Changing an antibody against a DUF1653 protein

The starting design is an antibody Fv modeled against a DUF1653 domain-containing protein from Fusobacteriaceae. All structures and binding effects here are computed, and none has been tested experimentally. Residues are numbered sequentially along each chain, without an antibody numbering scheme.

Target: MKNLWRNKKNGKLYEVLSTAINATNKDDGVIMVLYTIDNRLFVREYNEFLVKFERSEFSSDIVEKLKSEI

Starting design: VH: QVQLVQSGAEVKKPGASVKVSCKASGYTFTNQLINWVRQAPGQGLEWIGWISIGKDEYKYNEKFKGRVTMTRDTSISTAYMELSRLRSDDTAVYYCATFENKKRDQQYYWGQGTLVTVSS VL: DIQMTQSPSSLSASVGDRVTITCKASQNVFFFLAWFQQKPGKAPKALIYSVPFLQSGVPSRFSGSGSGTDFTLTISSLQPEDFATYYCQQDEFDEYTFGQGTKLEIK

Predicted complex (target, then binder):
């Protein structure tokens, strides 16, 4: 099961791996989202990520399967 | 530092519309998502939607699609939520809220709430 | 559409008790989950964001855990000011869905 998100601009599916805390002096404490496609790792600020990406509909299939089991 | 100040209470009749304002102060308005959340008397919190202030992007809860419109005026740092074709079950306190994510400020800020009463 | 189910709906507890509140998502929300505290007549106050990160100024007796679909808010030693209603919220893009709330009352 992968946390898949679509970039609204380019249409590509990325996997979100985790959040992380930016520890640079400039942005100390800022929450970042780590995501990947094709074994390349990307990072983006949390609110910006939420605006630019949308969750993949593959997550809906998992919810339907869980509902059918009870 | 972020402060959200909402417009005052409103009394409306069924079928009318209401437009609630949410003015942000502080210098972190860009890249913000302003969420709108309501709470009917004695009930829990219900998310209505969000609007991005820096980008002209928004999302609505499917329950409210067709009745809600969210707008912004960046020149006065204000977001708006308009709900049309009001019903008595739209009576609630309406909140705006945002998650600030800046250096040393990772915090949710909430407006004081706006009571909207829908009655004949 | 993601539904969030909290358990229990209400509970009574005494000052000093350890309290656990659970939140279950209808689909995987990974770590996009927050916890809020609300007192009567007041706007909600955030406790936890993007589990398990505690809001600045929130006492360390509050902690959040879990990932995916099952999440827990724990208060290790209940204080008089902690009697309130608690909500979980998932923060998946299109739908910021709240749980139905858990009312924590003094015994």
């Amino acid at each position: 099961m992968k946390n898949l998100w679509r970039n609204k601009k380019n249409g590509k599916l990325y996997e979100v791996l985790s959040t992380a805390i930016n520890a640079t002096n400039k942005d100390d404490g800022v929450i970042m989202v780590l995501y990947t496609i094709d074994n390349r790792l990307f990072v983006r600020e949390y609110n910006e990520f939420l605006v630019k990406f949308e969750r993949s509909e593959f997550s809906s299939d998992i919810v339907e399967k869980l509902k059918s089991e009870i | 530092q972020v402060q959200l100040v909402q417009s005052g209470a409103e009394v409306k009749k069924p079928g009318a519309s209401v437009k609630v304002s949410c003015k942000a102060s502080g210098y972190t308005f860009t890249n913000q998502l302003i969420n709108w959340v309501r709470q009917a008397p004695g009930q829990g919190l219900e998310w209505i939607g969000w609007i991005s202030i820096g980008k002209d992007e928004y999302k609505y809860n499917e329950k409210f699609k067709g009745r809600v419109t969210m707008t912004r005026d960046t020149s006065i740092s204000t977001a708006y939520m308009e709900l049309s074709r009001l019903r008595s079950d739209d009576t609630a306190v309406y909140y705006c809220a945002t998650f600030e994510n800046k250096k040393r400020d990772q915090q949710y800020y909430w407006g004081q709430g706006t009571l909207v009463t829908v009655s004949s | 559409d993601i539904q969030m189910t909290q358990s229990p709906s209400s509970l009574s507890a005494s000052v000093g008790d350890r309290v656990t509140i659970t939140c279950k998502a209808s689909q995987n929300v990974f770590f996009f989950l927050a916890w809020f505290q609300q007192k009567p007549g007041k706007a909600p106050k955030a406790l936890i964001y993007s589990v398990p990160f505690l809001q600045s100024g929130v006492p360390s007796r509050f902690s959040g855990s879990g990932s995916g679909t099952d999440f827990t808010l724990t208060i290790s030693s209940l204080q008089p000011e902690d009697f309130a209603t608690y909500y979980c919220q998932q923060d998946e893009f299109d739908e910021y869905t709240f749980g139905q709330g858990t009312k924590l009352e003094i015994k």

The heavy chain sits against a target helix, with its L33 on target L50 and V51 and its F99 on target Y46. Its CDR-H3 loop follows the target from N25 to I31, making several backbone hydrogen bonds. Salt bridges join heavy-chain E57 to target K8 and heavy-chain R104 to target D28. The light chain lays aromatic side chains across target strands around W5, T19, I21 and R55. Each variant is built on the running best and compared with it.

What follows from heavy-chain K103->P + heavy-chain Q106->I + light-chain F93->L?

Result: The variant underperforms in silico and is set aside. Heavy-chain K103 and Q106 originally hydrogen-bond to the target backbone at N25 and G29, while light-chain F93 rests on target W5 and E54. Proline and isoleucine lack polar side chains to make such bonds, which may matter. However, the new pose is too uncertain to interpret, and no single swap can be blamed.

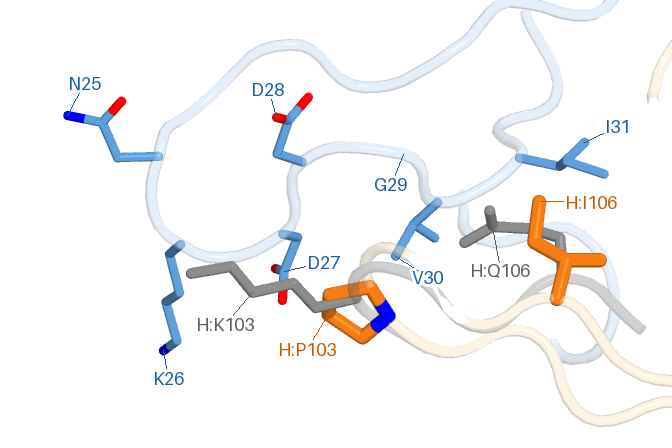
Heavy-chain K103->P + Q106->I near target N25 to I31, with old side chains gray, new ones orange and target residues blue. In every panel, a dashed line is a polar contact in that particular model; the text follows the consensus of the predictions, so the two can differ.

How does heavy-chain F99->W fare?

Result: Predicted affinity falls sharply, and the starting design stays. This CDR-H3 phenylalanine lies against target Y46, and its backbone hydrogen-bonds to target N47. Tryptophan may be too bulky here, though without a reliable pose that remains a guess.

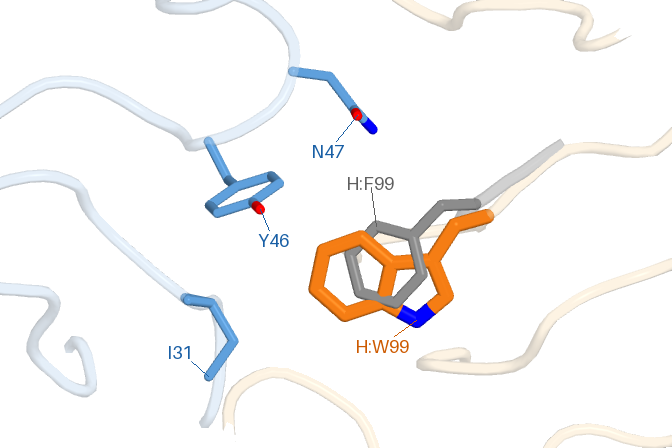
Heavy-chain F99->W with target I31, Y46 and N47.

What does light-chain F30->V do?

Result: It ranks better and becomes the running best. In CDR-L1, phenylalanine reaches target K2, N3 and R55, whereas valine touches only N3. The pose shifts, bringing light-chain D94 onto target W5 and breaking the backbone hydrogen bond from light-chain N28 to target R55. A smaller side chain at this polar patch may let the whole antibody settle more comfortably.

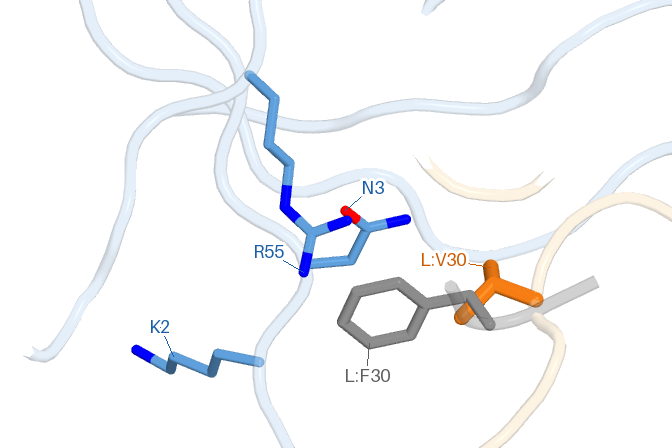
Light-chain F30->V with target K2, N3 and R55.

What is the effect of heavy-chain N31->Y + light-chain F93->L + light-chain Y96->R?

Result: Predicted affinity rises, and all three swaps carry forward. In CDR-H1, heavy-chain N31 has no steady contact, but tyrosine stretches along target N47, E48, V51 and K52 and hydrogen-bonds to K52. In CDR-L3, light-chain F93 only grazes the target, while leucine fits against target W5 and Y46. Light-chain R96 replaces a glancing contact with a hydrogen bond to target Y46. Each change is a plausible contributor, and this variant cannot separate them.

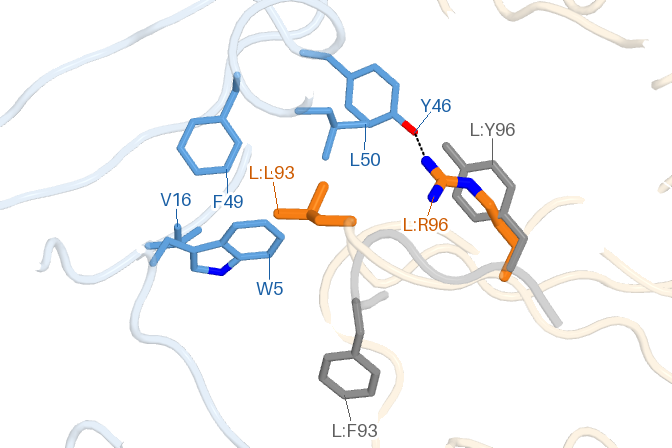
Light-chain F93->L + Y96->R with target W5, V16, Y46, F49 and L50, the old binder laid onto the new pose.

How does the design respond to heavy-chain F29->G?

Result: The ranking is about the same, and the swap is not kept. This CDR-H1 phenylalanine just brushes target N47, and glycine makes no lasting contact. Heavy-chain N101 also loses its packing against target E45. The ring appears to add little to predicted binding.

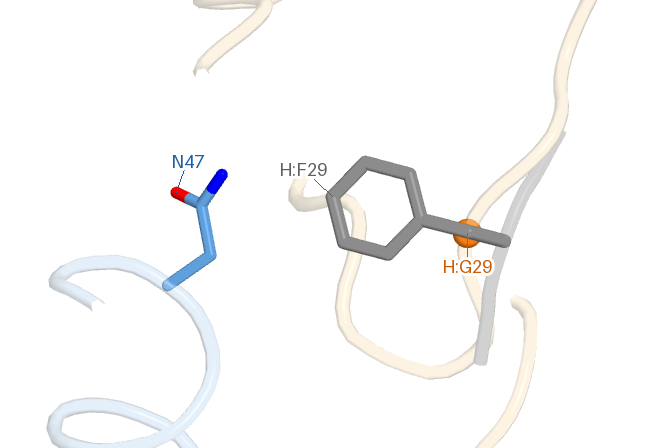
Heavy-chain F29->G with target N47.

What comes of heavy-chain L33->K + light-chain F31->P + light-chain L93->I?

Result: The calculation strongly disfavors this variant, so it is dropped. Heavy-chain L33 rests on target L50, which lysine hardly reaches. Light-chain P31 retains the phenylalanine's contacts with target V16, S18 and T19, but light-chain I93 leaves target W5 and Y46 for L50. Heavy-chain W50 and K55 lose their hold on the helix, and the salt bridge to target K8 disappears. A charge beside the helix's hydrophobic face could be costly, as could the altered leucine shape in CDR-L3, but neither is isolated.

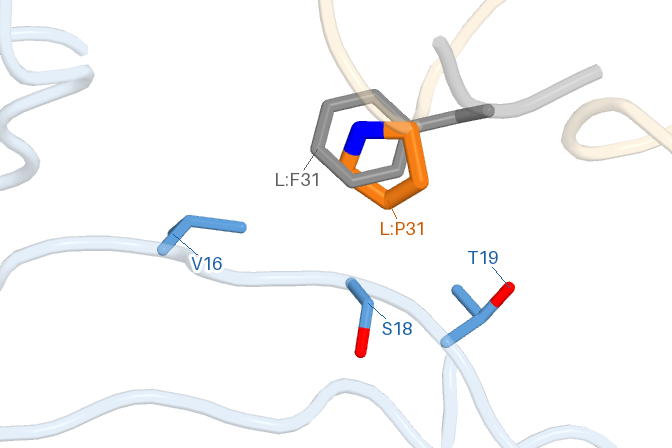
Light-chain F31->P with target V16, S18 and T19.

Where does light-chain E92->D leave the design?

Result: It outperforms the running best in silico and takes its place. The CDR-L3 glutamate has a backbone hydrogen bond to target R55, while the shorter aspartate only skims target W5 and R55. Light-chain D94 also loses its salt bridge to R55. In exchange, light-chain L93 reaches target V33 and heavy-chain E57 packs against target K8. Better seating of the loop is possible, but the contacts do not clearly explain the gain.

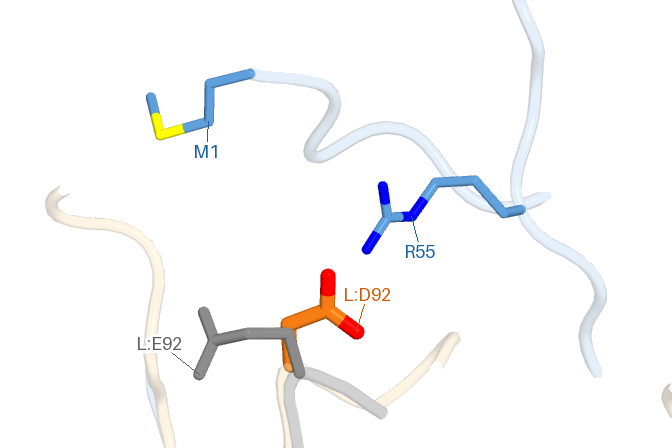
Light-chain E92->D with target M1 and R55.

What happens with heavy-chain R104->G + light-chain P52->S + light-chain D94->G?

Result: This variant ranks far worse and is discarded. Heavy-chain R104 holds target D28 through packing, a salt bridge and a hydrogen bond between backbones, and glycine keeps almost none of this. Light-chain G94 gives up the aspartate's packing on target W5 and R55. Light-chain position 52, in CDR-L2, has no steady contact either way. Heavy-chain F99 and N101 also lose packing, suggesting that the glycines may loosen their loops, though the cause cannot be assigned to one swap.

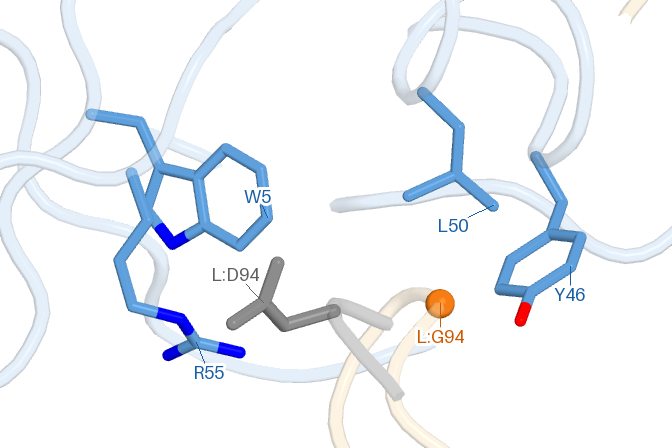
Light-chain D94->G with target W5, Y46, L50 and R55.

How does heavy-chain F29->S + heavy-chain K103->P + light-chain F32->L compare?

Result: The calculation favors it, making it the running best. Heavy-chain S29 gives up the ring's contact with target N47, and light-chain L32 keeps the phenylalanine's contacts with target T19, I31 and Y46. Heavy-chain P103 stays on target K26 and D27 and adds V30. The lysine's hydrogen bond to the backbone of target N25 passes to heavy-chain R104, which loses its salt bridge to target D28.

Proline may stiffen CDR-H3 in a useful shape, although the credit is shared. Both K103->P and light-chain F93->L appear in the first variant too, so its poor ranking does not rule out either swap in other company.

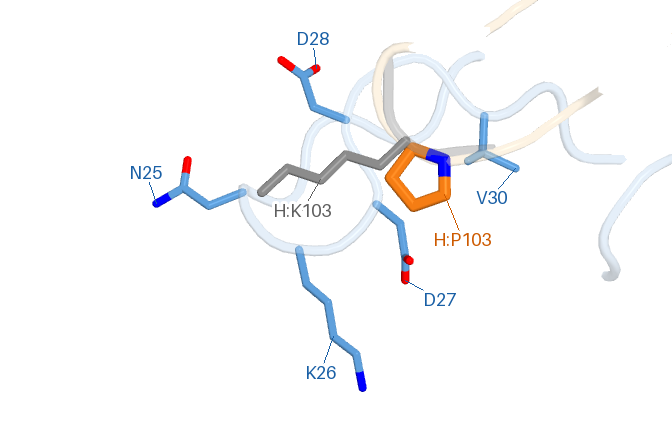
Heavy-chain K103->P with target N25, K26, D27, D28 and V30.

What does heavy-chain R104->G do by itself?

Result: It is expected to hurt binding and is not adopted. Arginine hydrogen-bonds to the target backbone at N25 and pairs its own backbone with that of D28, whereas glycine only grazes D28. The salt bridge is already absent from the running best, so the cost probably reflects lost hydrogen bonds and a more flexible loop.

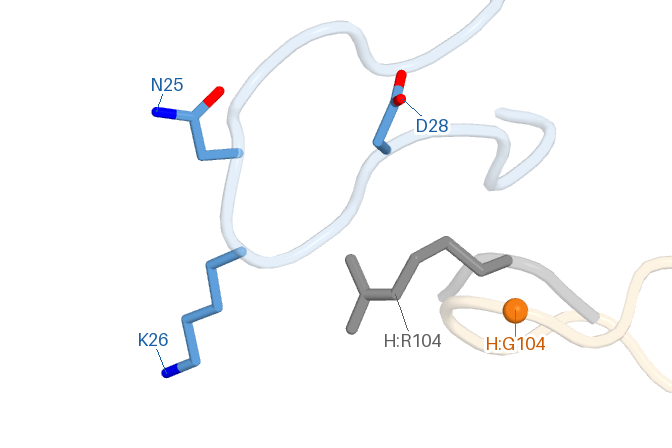
Heavy-chain R104->G with target N25, K26 and D28.

And what does light-chain D94->G do by itself?

Result: Predicted affinity is essentially unchanged, so the aspartate stays. In the running best it packs against target W5 and R55 and again forms a salt bridge with R55. Glycine loses these contacts, but light-chain D92 takes over the salt bridge, which may compensate. Of the two glycine swaps tried together earlier, heavy-chain R104->G now looks the likelier source of harm.

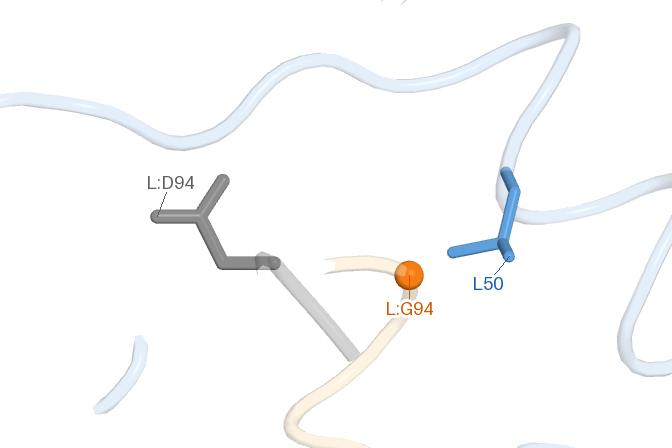
Light-chain D94->G with target L50, the old binder laid onto the new pose.

What is the outcome of heavy-chain P103->K + light-chain L93->F + light-chain R96->W?

Result: The variant ranks worse, and none of its swaps is kept. Heavy-chain K103 reclaims the hydrogen bond to target N25 but loses the proline's contact with target V30, while heavy-chain R104 regains its salt bridge to target D28. Light-chain F93 only brushes target W5, where leucine fits against W5, V33 and Y46. Light-chain W96 lacks the arginine's hydrogen bond to target Y46. The restored salt bridge evidently does not make up for the other changes.

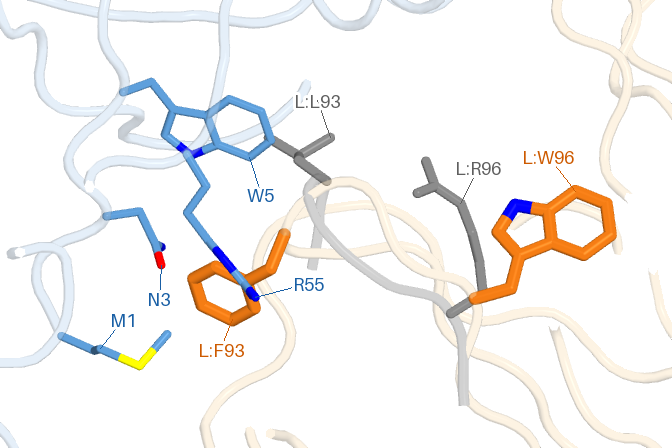
Light-chain L93->F + R96->W with target M1, N3, W5 and R55, the old binder laid onto the new pose.

How does light-chain D92->N + light-chain L93->G + light-chain D94->E perform?

Result: Predicted affinity falls, leaving the running best in place. Light-chain position 92 remains marginal to the interface as asparagine. Light-chain E94 trades the salt bridge with target R55 for a hydrogen bond to its backbone. Light-chain G93 vacates the leucine's place against target W5, V33 and Y46, and light-chain F31 picks up contacts with W5, V33 and F49. Losing the leucine is a plausible cause, though removing the neighboring charge at light-chain 92 may also matter.

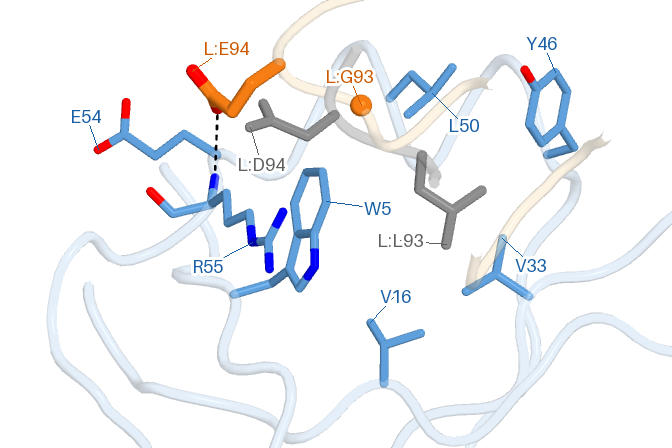
Light-chain L93->G + D94->E with target W5, V16, V33, Y46, L50, E54 and R55.

What does heavy-chain S52->L bring?

Result: It underperforms badly in silico and is rejected. The CDR-H2 serine just reaches target V51, and leucine packs against it. That added hydrophobic contact does not explain the drop. Leucine may crowd the site or disturb a loop shape that serine supports.

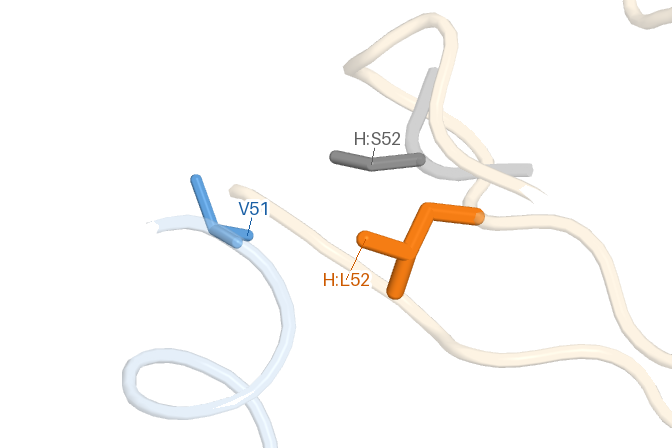
Heavy-chain S52->L with target V51.

What is the effect of light-chain R96->W alone?

Result: The calculation shows no real preference, and arginine is retained. Tryptophan loses the hydrogen bond to target Y46 and only skims that residue, while light-chain D92 gains a salt bridge to target R55. The hydrogen bond therefore seems dispensable. The earlier loss with heavy-chain P103->K + light-chain L93->F + light-chain R96->W more likely comes from the first two swaps or from the combination.

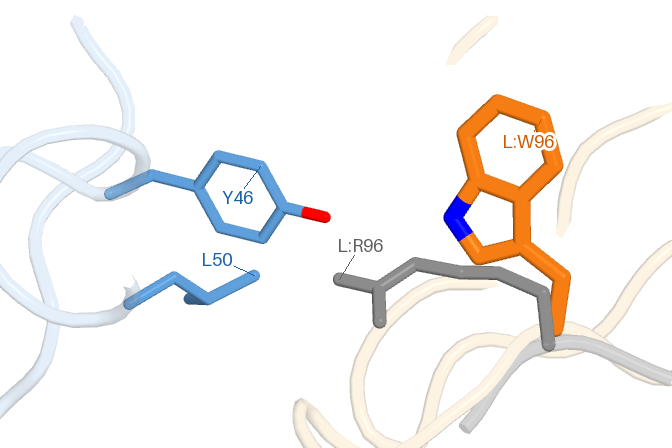
Light-chain R96->W with target Y46 and L50.

The best design overall ranks far better than the start and has a confidently predicted interface. It carries heavy-chain F29->S + N31->Y + K103->P and light-chain F30->V + F32->L + E92->D + F93->L + Y96->R.

Final design: VH: QVQLVQSGAEVKKPGASVKVSCKASGYTSTYQLINWVRQAPGQGLEWIGWISIGKDEYKYNEKFKGRVTMTRDTSISTAYMELSRLRSDDTAVYYCATFENKPRDQQYYWGQGTLVTVSS VL: DIQMTQSPSSLSASVGDRVTITCKASQNVVFLLAWFQQKPGKAPKALIYSVPFLQSGVPSRFSGSGSGTDFTLTISSLQPEDFATYYCQQDDLDERTFGQGTKLEIK

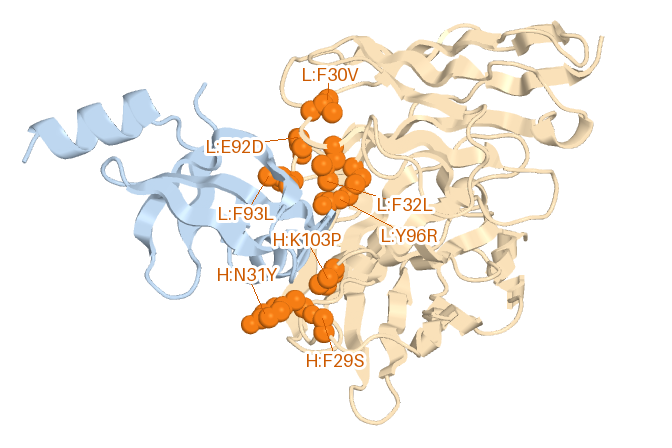
The whole final complex, with the target pale blue, the binder pale orange and side chains that differ from the start as orange spheres.

Against the target helix from Y46 to K52, the predictions favor phenylalanine at heavy-chain 99 and a small residue such as serine at heavy-chain 52. They are also consistent with tyrosine at heavy-chain 31 and a hydrophobic leucine at heavy-chain 33. Along target N25 to I31, they favor a CDR-H3 that hydrogen-bonds to the backbone through heavy-chain N101, R104 and Q106, with proline at heavy-chain 103. On the light chain, they favor leucine at 93 against target W5, V33 and Y46, a compact valine at 30, and aspartate over glutamate at 92. The support for heavy-chain 31, 33, 103 and 106 and light-chain 93 comes only from combined swaps, and heavy-chain 101 is never varied.

Heavy-chain 29 and light-chain 94 and 96 appear tolerant of the changes tried. The predictions argue against extra bulk at heavy-chain 52 or 99 and glycine at heavy-chain 104, and more tentatively against a charge at heavy-chain 33 or replacing the leucine at light-chain 93. On this target, they seem to favor side chains that fit and backbone hydrogen bonds that persist over simply adding contacts or salt bridges.